The target was a PadR family transcriptional regulator from Coprococcus catus.

Target sequence: MNKNEEAMITKLKRSTTEVLLLSLLSQKDMYGYQLTAEMKQQSNGLCNYNETTFYPILNRLLNQNMISMTRMITDQQRVRVYYHLEESGKEYYEDLKRACRLYMTTIDKILSSTEVNNNEPFN

Starting nanobody, numbered sequentially along its chain: QVQLQESGGGLVQAGGSLRLSCAASGNISDNSAFGWYRQAPGKEREFVAAIFRGGTTEYADSVKGRFTISRDNAKNTVYLQMNSLKPEDTAVYYCASLNDDYWGQGTQVTVSS

Structure prediction before any mutation:
């Protein structure tokens, strides 16, 4: 991937971080490291965030009661903080997902029409 | 005001099974995550399993594949199914409400060789 492609991907990643984080939490409760690991795995390495990228978003969602958290002591006396997507958070996620899908479909049509549909101006 | 009461402990031979129950009193069904911890004589209390409100579960490596945690929200009860028990599983098992840090009195599990 060249410099221009990397720059475009970086911009898209910044604009989609919240909806992707909500998508992970819609699947199950997760703790911070698990969120970064799942994002990397489900994106085939394209979305390689660190936990500090997520914290401002998680904090805002917590303040809005869209997610909640639970602390537990794990093996070796380590503390993990698990996040849970609340019902209002599920509604918000569905709104964001619909908007994101609409926008991506629209963009794909524009980009594809310059490659394939030059002869179909009225379809 | 939340009380947790464990039951189902006892003596069992290695390779056997037990099912522990933890009955919770009060209104904790909507917001609580529950865990099982255990403490053998002379050892520190250690994590066994946890279940969160959304159904996510976690297990200590030493019990993964042998133990299963579950919950019945209508009964405010958490279960620990323990299979393929080993002598090193011998301990007092405690149920905990993780959000509120409430603990039960414990139930003894003894696994004989």
């Amino acid at each position: 991937m060249n410099k221009n492609e990397e720059a475009m991907i970086t911009k898209l990643k910044r604009s989609t971080t919240e909806v992707l984080l909500l998508s992970l939490l819609s699947q199950k409760d997760m703790y911070g490291y698990q969120l970064t690991a799942e994002m990397k795995q489900q994106s085939n390495g394209l979305c390689n965030y660190n936990e500090t990228t997520f914290y401002p978003i998680l904090n805002r969602l917590l303040n809005q009661n869209m997610i909640s958290m639970t602390r537990m002591i794990t093996d070796q006396q380590r503390v993990r903080v698990y996040y849970h997507l609340e019902e209002s958070g599920k509604e918000y996620y569905e709104d964001l997902k619909r908007a994101c899908r609409l926008y991506m479909t629209t963009i794909d049509k524009i980009l594809s029409s310059t490659e394939v549909n030059n002869n179909e101006p009225f379809n | 005001q939340v009380q947790l009461q464990e039951s189902g402990g006892g003596l069992v031979q290695a390779g056997g099974s037990l099912r522990l129950s933890c009955a919770a009193s009060g209104n904790i069904s909507d917001n609580s995550a529950f865990g099982w911890y255990r403490q053998a004589p002379g050892k520190e209390r250690e994590f066994v399993a946890a279940i969160f409100r959304g159904g996510t579960t976690e297990y200590a490596d030493s019990v993964k594949g042998r133990f299963t945690i579950s919950r019945d929200n209508a009964k405010n009860t958490v279960y620990l199914q323990m299979n393929s028990l080993k002598p090193e599983d011998t301990a007092v098992y405690y149920c905990a409400s993780l959000n509120d840090d409430y603990w039960g009195q414990g139930t003894q599990v003894t696994v004989s060789s």

All structures and changes in binding described here were predicted by computation, and none was checked by experiment.

Predicted binding by the Phe52Leu variant surpassed that of the starting design, the initial baseline. Phe52, in the binder's CDR2, had rested against the target's Thr70, Met72 and Tyr82, all on strands. Leucine kept Tyr82, gave up Thr70 and Met72, and reached the target's loop residue Asp29. In the binder's framework, Tyr37 also gained packing against target Ile73, and Arg45 a backbone hydrogen bond to target Gln77. The smaller, more flexible hydrophobe may have let the surfaces settle together more closely. This variant became the baseline.

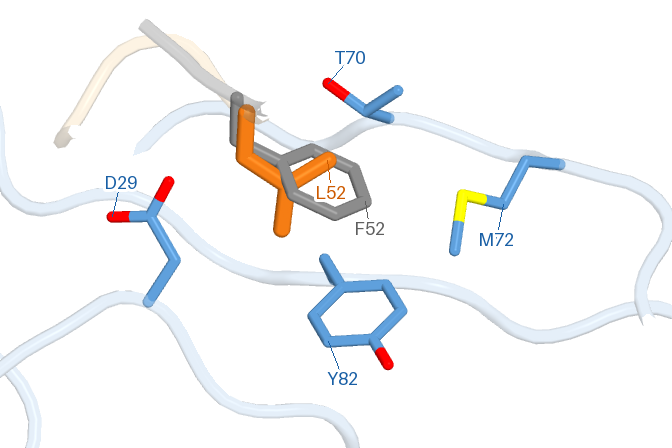
Phe52Leu with target Asp29, Thr70, Met72 and Tyr82, showing the old side chain in gray, the new one in orange and the target's residues in blue. The close-ups each come from a single predicted structure, whose polar contacts are dashed; the discussion ignores those that don't recur across predictions.

Relative to that baseline, Asn99Asp in CDR3 made the nanobody an equivalent binder in the prediction. Both the amide and the similarly shaped carboxylate hydrogen-bonded to the target's Thr70, whose hydroxyl can partner either group. Elsewhere, the salt bridge from binder Glu58 to target Arg80 disappeared at no evident cost. Asn99 was retained.

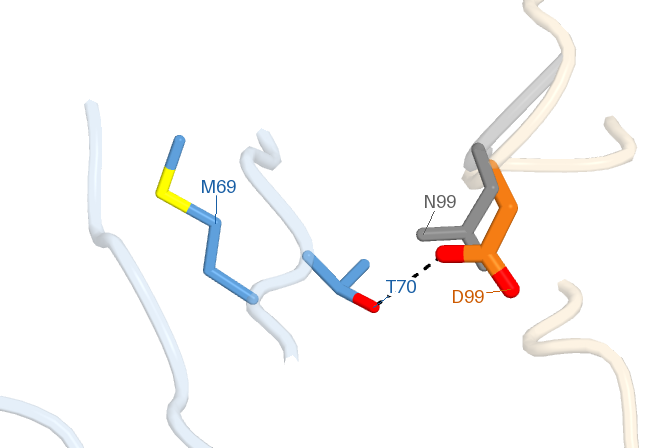
Asn99Asp with target Met69 and Thr70.

The computed effect of Glu58Tyr in CDR2 was a large reduction in target engagement. The glutamate had lain against the target's Met72 and Tyr82, hydrogen-bonded to Tyr82 and paired with Arg80. With tyrosine there was no reliable model of the complex, so no new contacts could be read. A rigid ring probably could not reproduce the fit of a slender chain ending in a carboxylate, and the replacement was dropped.

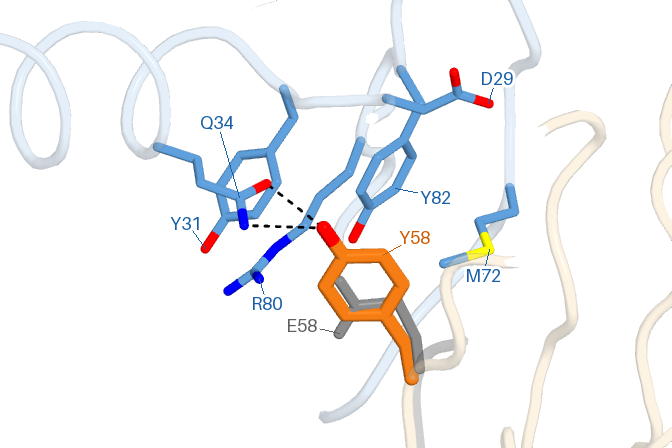
Glu58Tyr with nearby target residues, including Met72, Arg80 and Tyr82.

As far as predicted binding went, Glu58Gly was highly detrimental, and it too left the placement of the binder uncertain. Glycine has no side chain to cover the target's Met72 or hydrogen-bond to its Tyr82, and it may also have loosened the binder's backbone. Since both adding bulk and removing it did harm, the site seemed to depend on what glutamate itself supplied. Glu58 stayed.

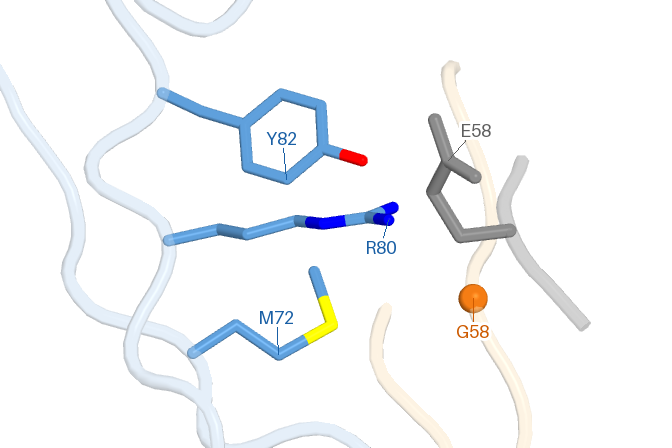
Glu58Gly with target Met72, Arg80 and Tyr82.

Gly54Ala and Thr56Asn, made together in CDR2, produced tighter modelled binding than the baseline. Gly54 had offered only a backbone hydrogen bond to the target's Asp29; alanine kept it and added packing against Lys28 and Asp29. Asn56 preserved the threonine's hydrogen bond to the Asp29 backbone and also leaned on Lys28. Binder Arg53 gained its own backbone hydrogen bond to Asp29, while the bridge from Glu58 to target Arg80 was lost, again suggesting that it was dispensable.

A snugger fit around this target loop plausibly explained the gain, though neither replacement could be credited alone. Both joined Leu52 in the baseline.

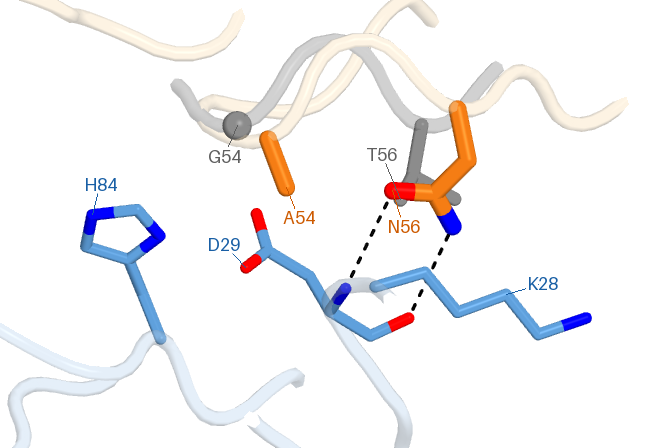
Gly54Ala and Thr56Asn with target Lys28, Asp29 and His84.

Binding by the Leu52Ile variant was predicted to trail far behind that of the baseline. Leucine now touched the target's Asp29, Met72 and Tyr82, whereas its isomer yielded no trustworthy arrangement of the two proteins. The residues match in size and are both hydrophobic, which pointed to shape. Isoleucine branches at the beta carbon, next to the backbone, while leucine and the original phenylalanine both branch farther out. Leu52 was kept.

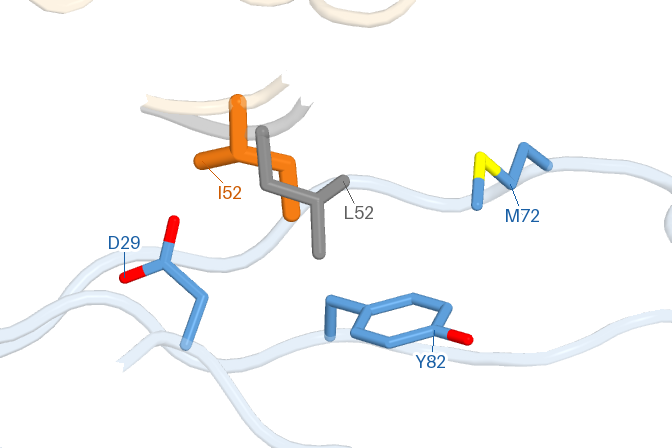
Leu52Ile, laid onto the earlier design's pose, with target Asp29, Met72 and Tyr82.

Relative to the baseline, Ser29Pro in the nanobody's CDR1 made it a better predicted binder. Neither serine nor proline made a consistent contact with the target, so the contacts did not explain the improvement. Proline restricts backbone motion and might have steadied the loop in a useful conformation, but that was conjecture. Pro29 was carried forward alongside Leu52, Ala54 and Asn56.

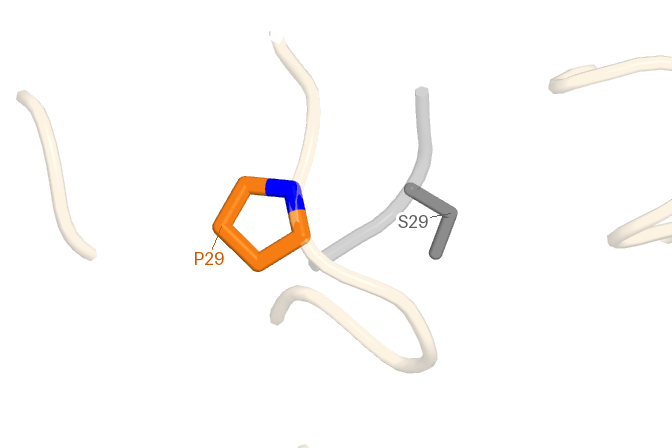
Ser29Pro in the binder, with no target residue close enough to be drawn.

With Asn56Tyr, modelled engagement of the target fell sharply below the baseline. Asparagine had sat against the target's Lys28 and hydrogen-bonded to the backbone of Asp29, but the tyrosine variant could not be positioned with any certainty. Reaching a main-chain atom from close by suits a short polar group, and tyrosine probably carried its hydroxyl too far out while crowding the loop with its ring. The baseline was unchanged.

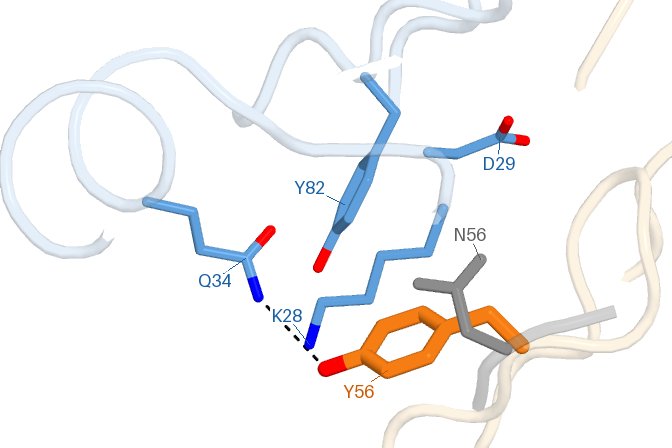
Asn56Tyr with target Lys28, Asp29, Gln34 and Tyr82.

For predicted binding, Asn99Asp was neutral when made again on the current baseline. Aspartate maintained the hydrogen bond to the target's Thr70 and now also packed against it, as did the neighboring binder residue Leu98. The extra contact brought no discernible benefit, and the position appeared indifferent to the added charge. The replacement was not adopted.

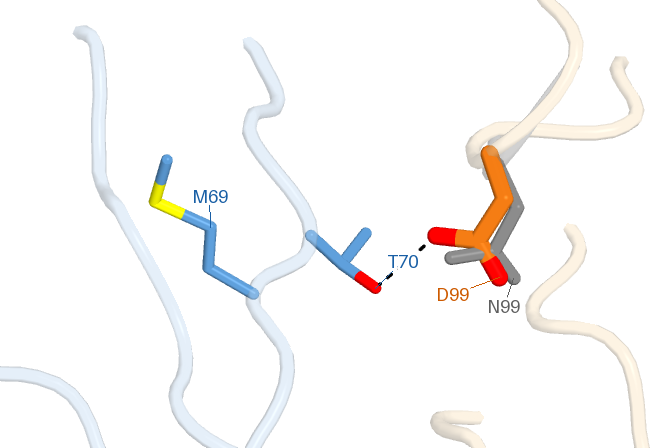
Asn99Asp with target Met69 and Thr70.

Leu52Arg, compared with the baseline, produced much looser computed binding. Leucine's packing against the target's Asp29, Met72 and Tyr82 gave way to a model too uncertain to interpret. Although the nearby aspartate might seem an inviting partner, arginine would have brought a long, charged side chain into a space partly lined by methionine and an aromatic ring. The likely cost was crowding and the burial of that charge, and leucine remained.

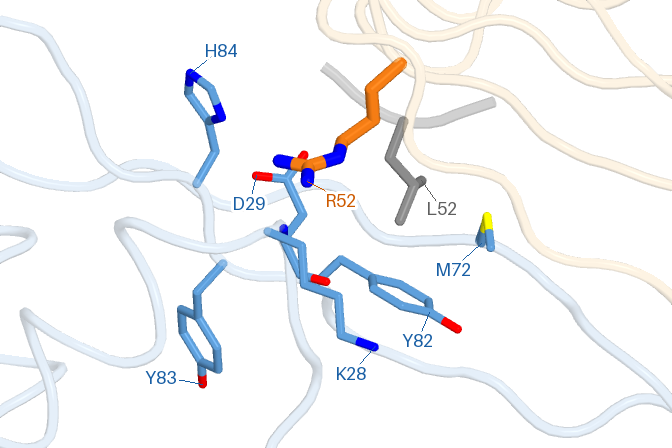
Leu52Arg, laid onto the earlier design's pose, with nearby target residues, including Asp29, Met72 and Tyr82.

Predicted binding by the Asn56Thr variant, which restored the starting residue, fell well short of the baseline's. Threonine only grazed the target's Lys28 and Asp29, and the hydrogen bond to the Asp29 backbone was gone. The disturbance spread along CDR2, with Ala54 losing its packing on Lys28 and Asp29, and Leu52 its contact with target Met72.

Threonine had made that hydrogen bond in earlier designs, when the binder still had Gly54 and Ser29, so its suitability evidently depended on context. Perhaps its branched side chain no longer fitted once alanine lay against the same target loop. Asn56 was retained.

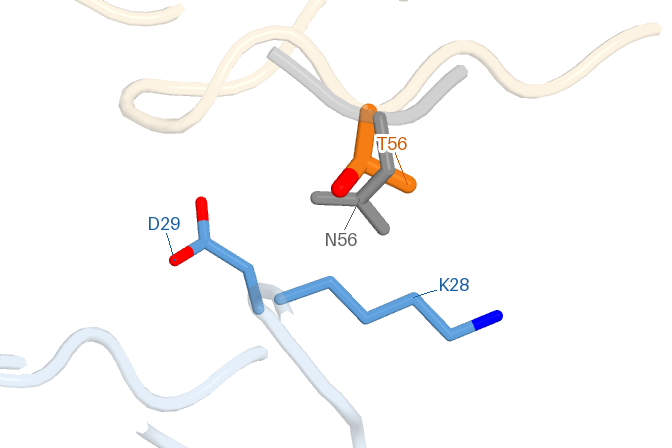
Asn56Thr with target Lys28 and Asp29.

Relative to the baseline, Ala33Pro in CDR1 combined with Asn99Asp in CDR3 gave a binder of about the same predicted strength. Alanine had scarcely reached the target's Thr70, whereas the proline ring packed against it, and Asp99 kept the hydrogen bond to that threonine. Meanwhile, binder Arg53 lost its hydrogen bond to target Ser68 and its salt bridge to target Glu86. The gain and the losses may have offset each other, or all may have been minor. Neither replacement was carried forward.

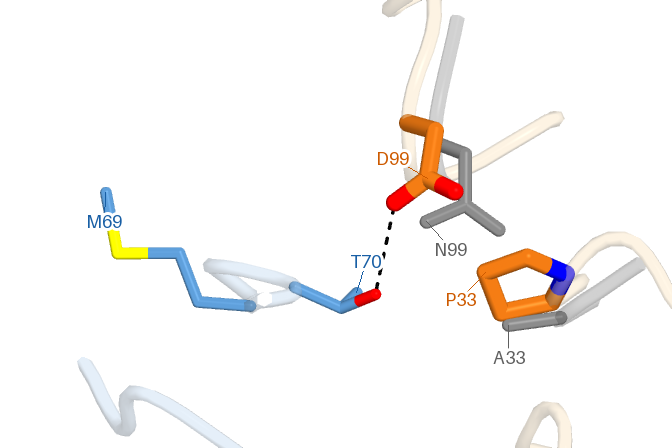
Ala33Pro and Asn99Asp with target Met69 and Thr70.

The expected effect of Leu52Ser on target engagement was a steep decline from the baseline, and no dependable model of the bound state emerged. Serine is small and polar, and could hardly fill the space that leucine had occupied among the target's Asp29, Met72 and Tyr82. Taken with the other residues tried here, this suggested a need for substantial nonpolar bulk of the appropriate shape. Leu52 stayed in place.

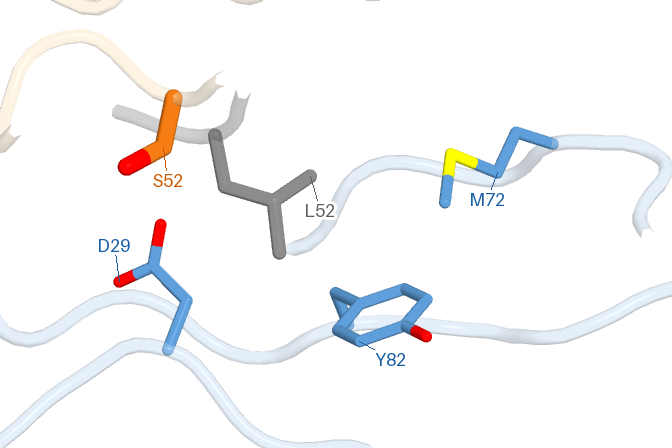
Leu52Ser, laid onto the earlier design's pose, with target Asp29, Met72 and Tyr82.

As far as modelled binding was concerned, Arg53His in CDR2 was detrimental. Histidine kept the backbone hydrogen bond to the target's Asp29 and the packing on His84, but lost arginine's hydrogen bond to Ser68 and salt bridge to Glu86. It hydrogen-bonded to target Thr70 instead, and binder Asn99 gained packing there too. Being shorter and mostly uncharged, histidine was probably a poorer match for the acidic Glu86. However, the Ala33Pro and Asn99Asp variant had shed the same arginine contacts with no net penalty, so their loss may not have been the whole explanation. Arg53 was kept.

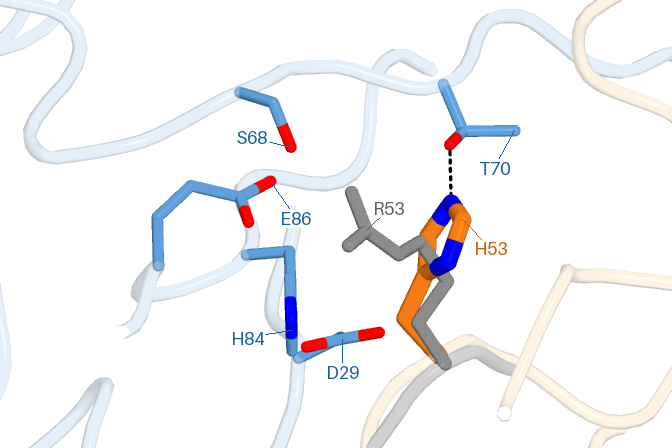
Arg53His with target Asp29, Ser68, Thr70, His84 and Glu86.

Leu52Ile together with Asn56Thr produced far looser predicted binding than the baseline. Leucine's packing on the target's Asp29, Met72 and Tyr82 and asparagine's hold on Lys28 and Asp29 had no counterparts that could be assigned, because the binder's orientation was unresolved. Each beta-branched residue had been damaging alone, and there was no sign that one compensated for the other. The baseline stood.

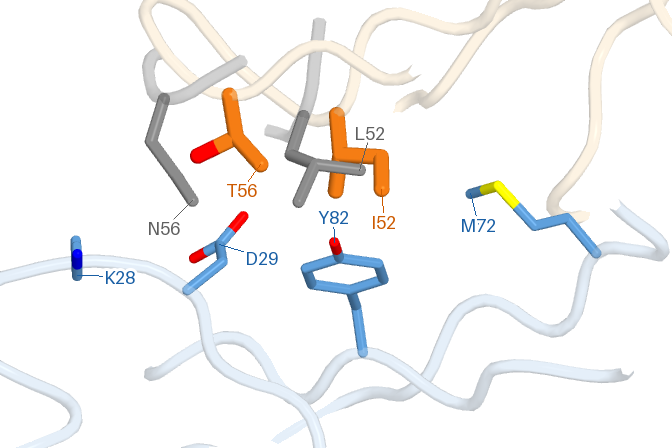
Leu52Ile and Asn56Thr with target Lys28, Asp29, Met72 and Tyr82.

Binding by the variant carrying Asn56Trp and Glu58Ser was predicted to lag far behind that of the baseline, with no credible geometry for the complex. Tryptophan put a large ring where asparagine had met the target's Lys28 and Asp29, and serine was presumably too short to take over glutamate's contacts with target Met72 and Tyr82. Either could have been responsible, given the earlier results with Tyr56 and Gly58, and neither was adopted.

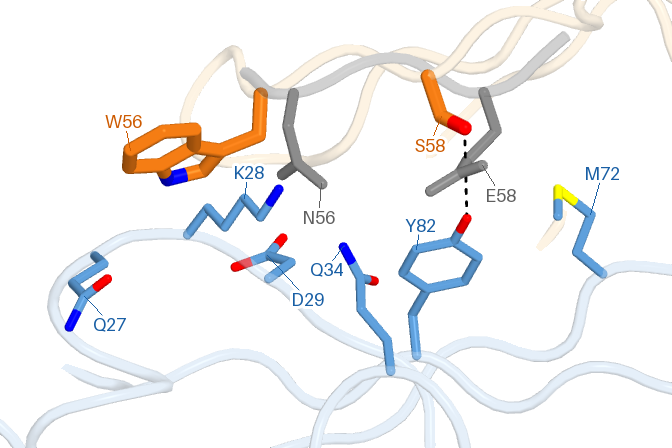
Asn56Trp and Glu58Ser with nearby target residues, including Lys28, Asp29, Met72 and Tyr82.

The best design overall therefore carried Ser29Pro, Phe52Leu, Gly54Ala and Thr56Asn. It was predicted to bind far better than the starting nanobody, and its interface was modelled with confidence.

Final sequence: QVQLQESGGGLVQAGGSLRLSCAASGNIPDNSAFGWYRQAPGKEREFVAAILRAGNTEYADSVKGRFTISRDNAKNTVYLQMNSLKPEDTAVYYCASLNDDYWGQGTQVTVSS

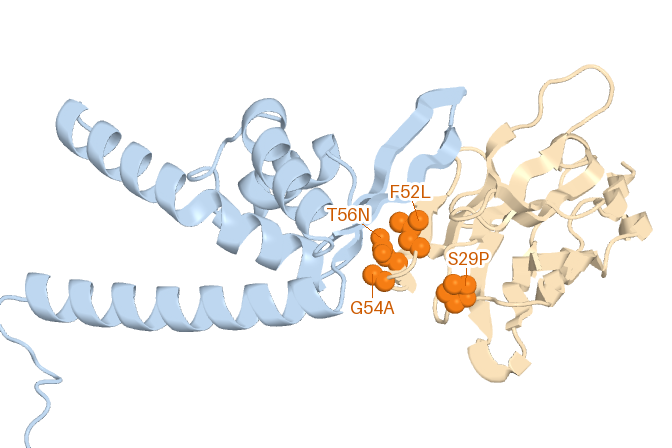
The whole final complex, with the target in pale blue, the binder in pale orange and the side chains that differ from the start as orange spheres.

Taken together, the predictions favored a CDR2 fitted closely to the target's Lys28–Asp29 loop and the strand residues Met72 and Tyr82. In the binder, that meant leucine at 52 for hydrophobic packing, alanine at 54 paired with the short amide of asparagine at 56 against the loop, and glutamate at 58, apparently for its contacts with Met72 and Tyr82 more than for pairing with Arg80. Arginine was preferred to histidine at 53, facing the target's Ser68, His84 and Glu86. Position 99 accepted either asparagine or aspartate as a partner for target Thr70, and proline was favored at binder position 29 without any steady contact.

The binder's Tyr37, Arg45, Phe47, Ala50, Asp61 and Leu98 completed the interface along the target's stretch from Met72 to Gln77, but were never varied, so their preferences remained unknown. The predictions argued against beta-branched, charged or small polar residues at 52, against a bulky aromatic at 56 or a return to threonine there beside Ala54, and against either putting a ring at 58 or stripping away its side chain.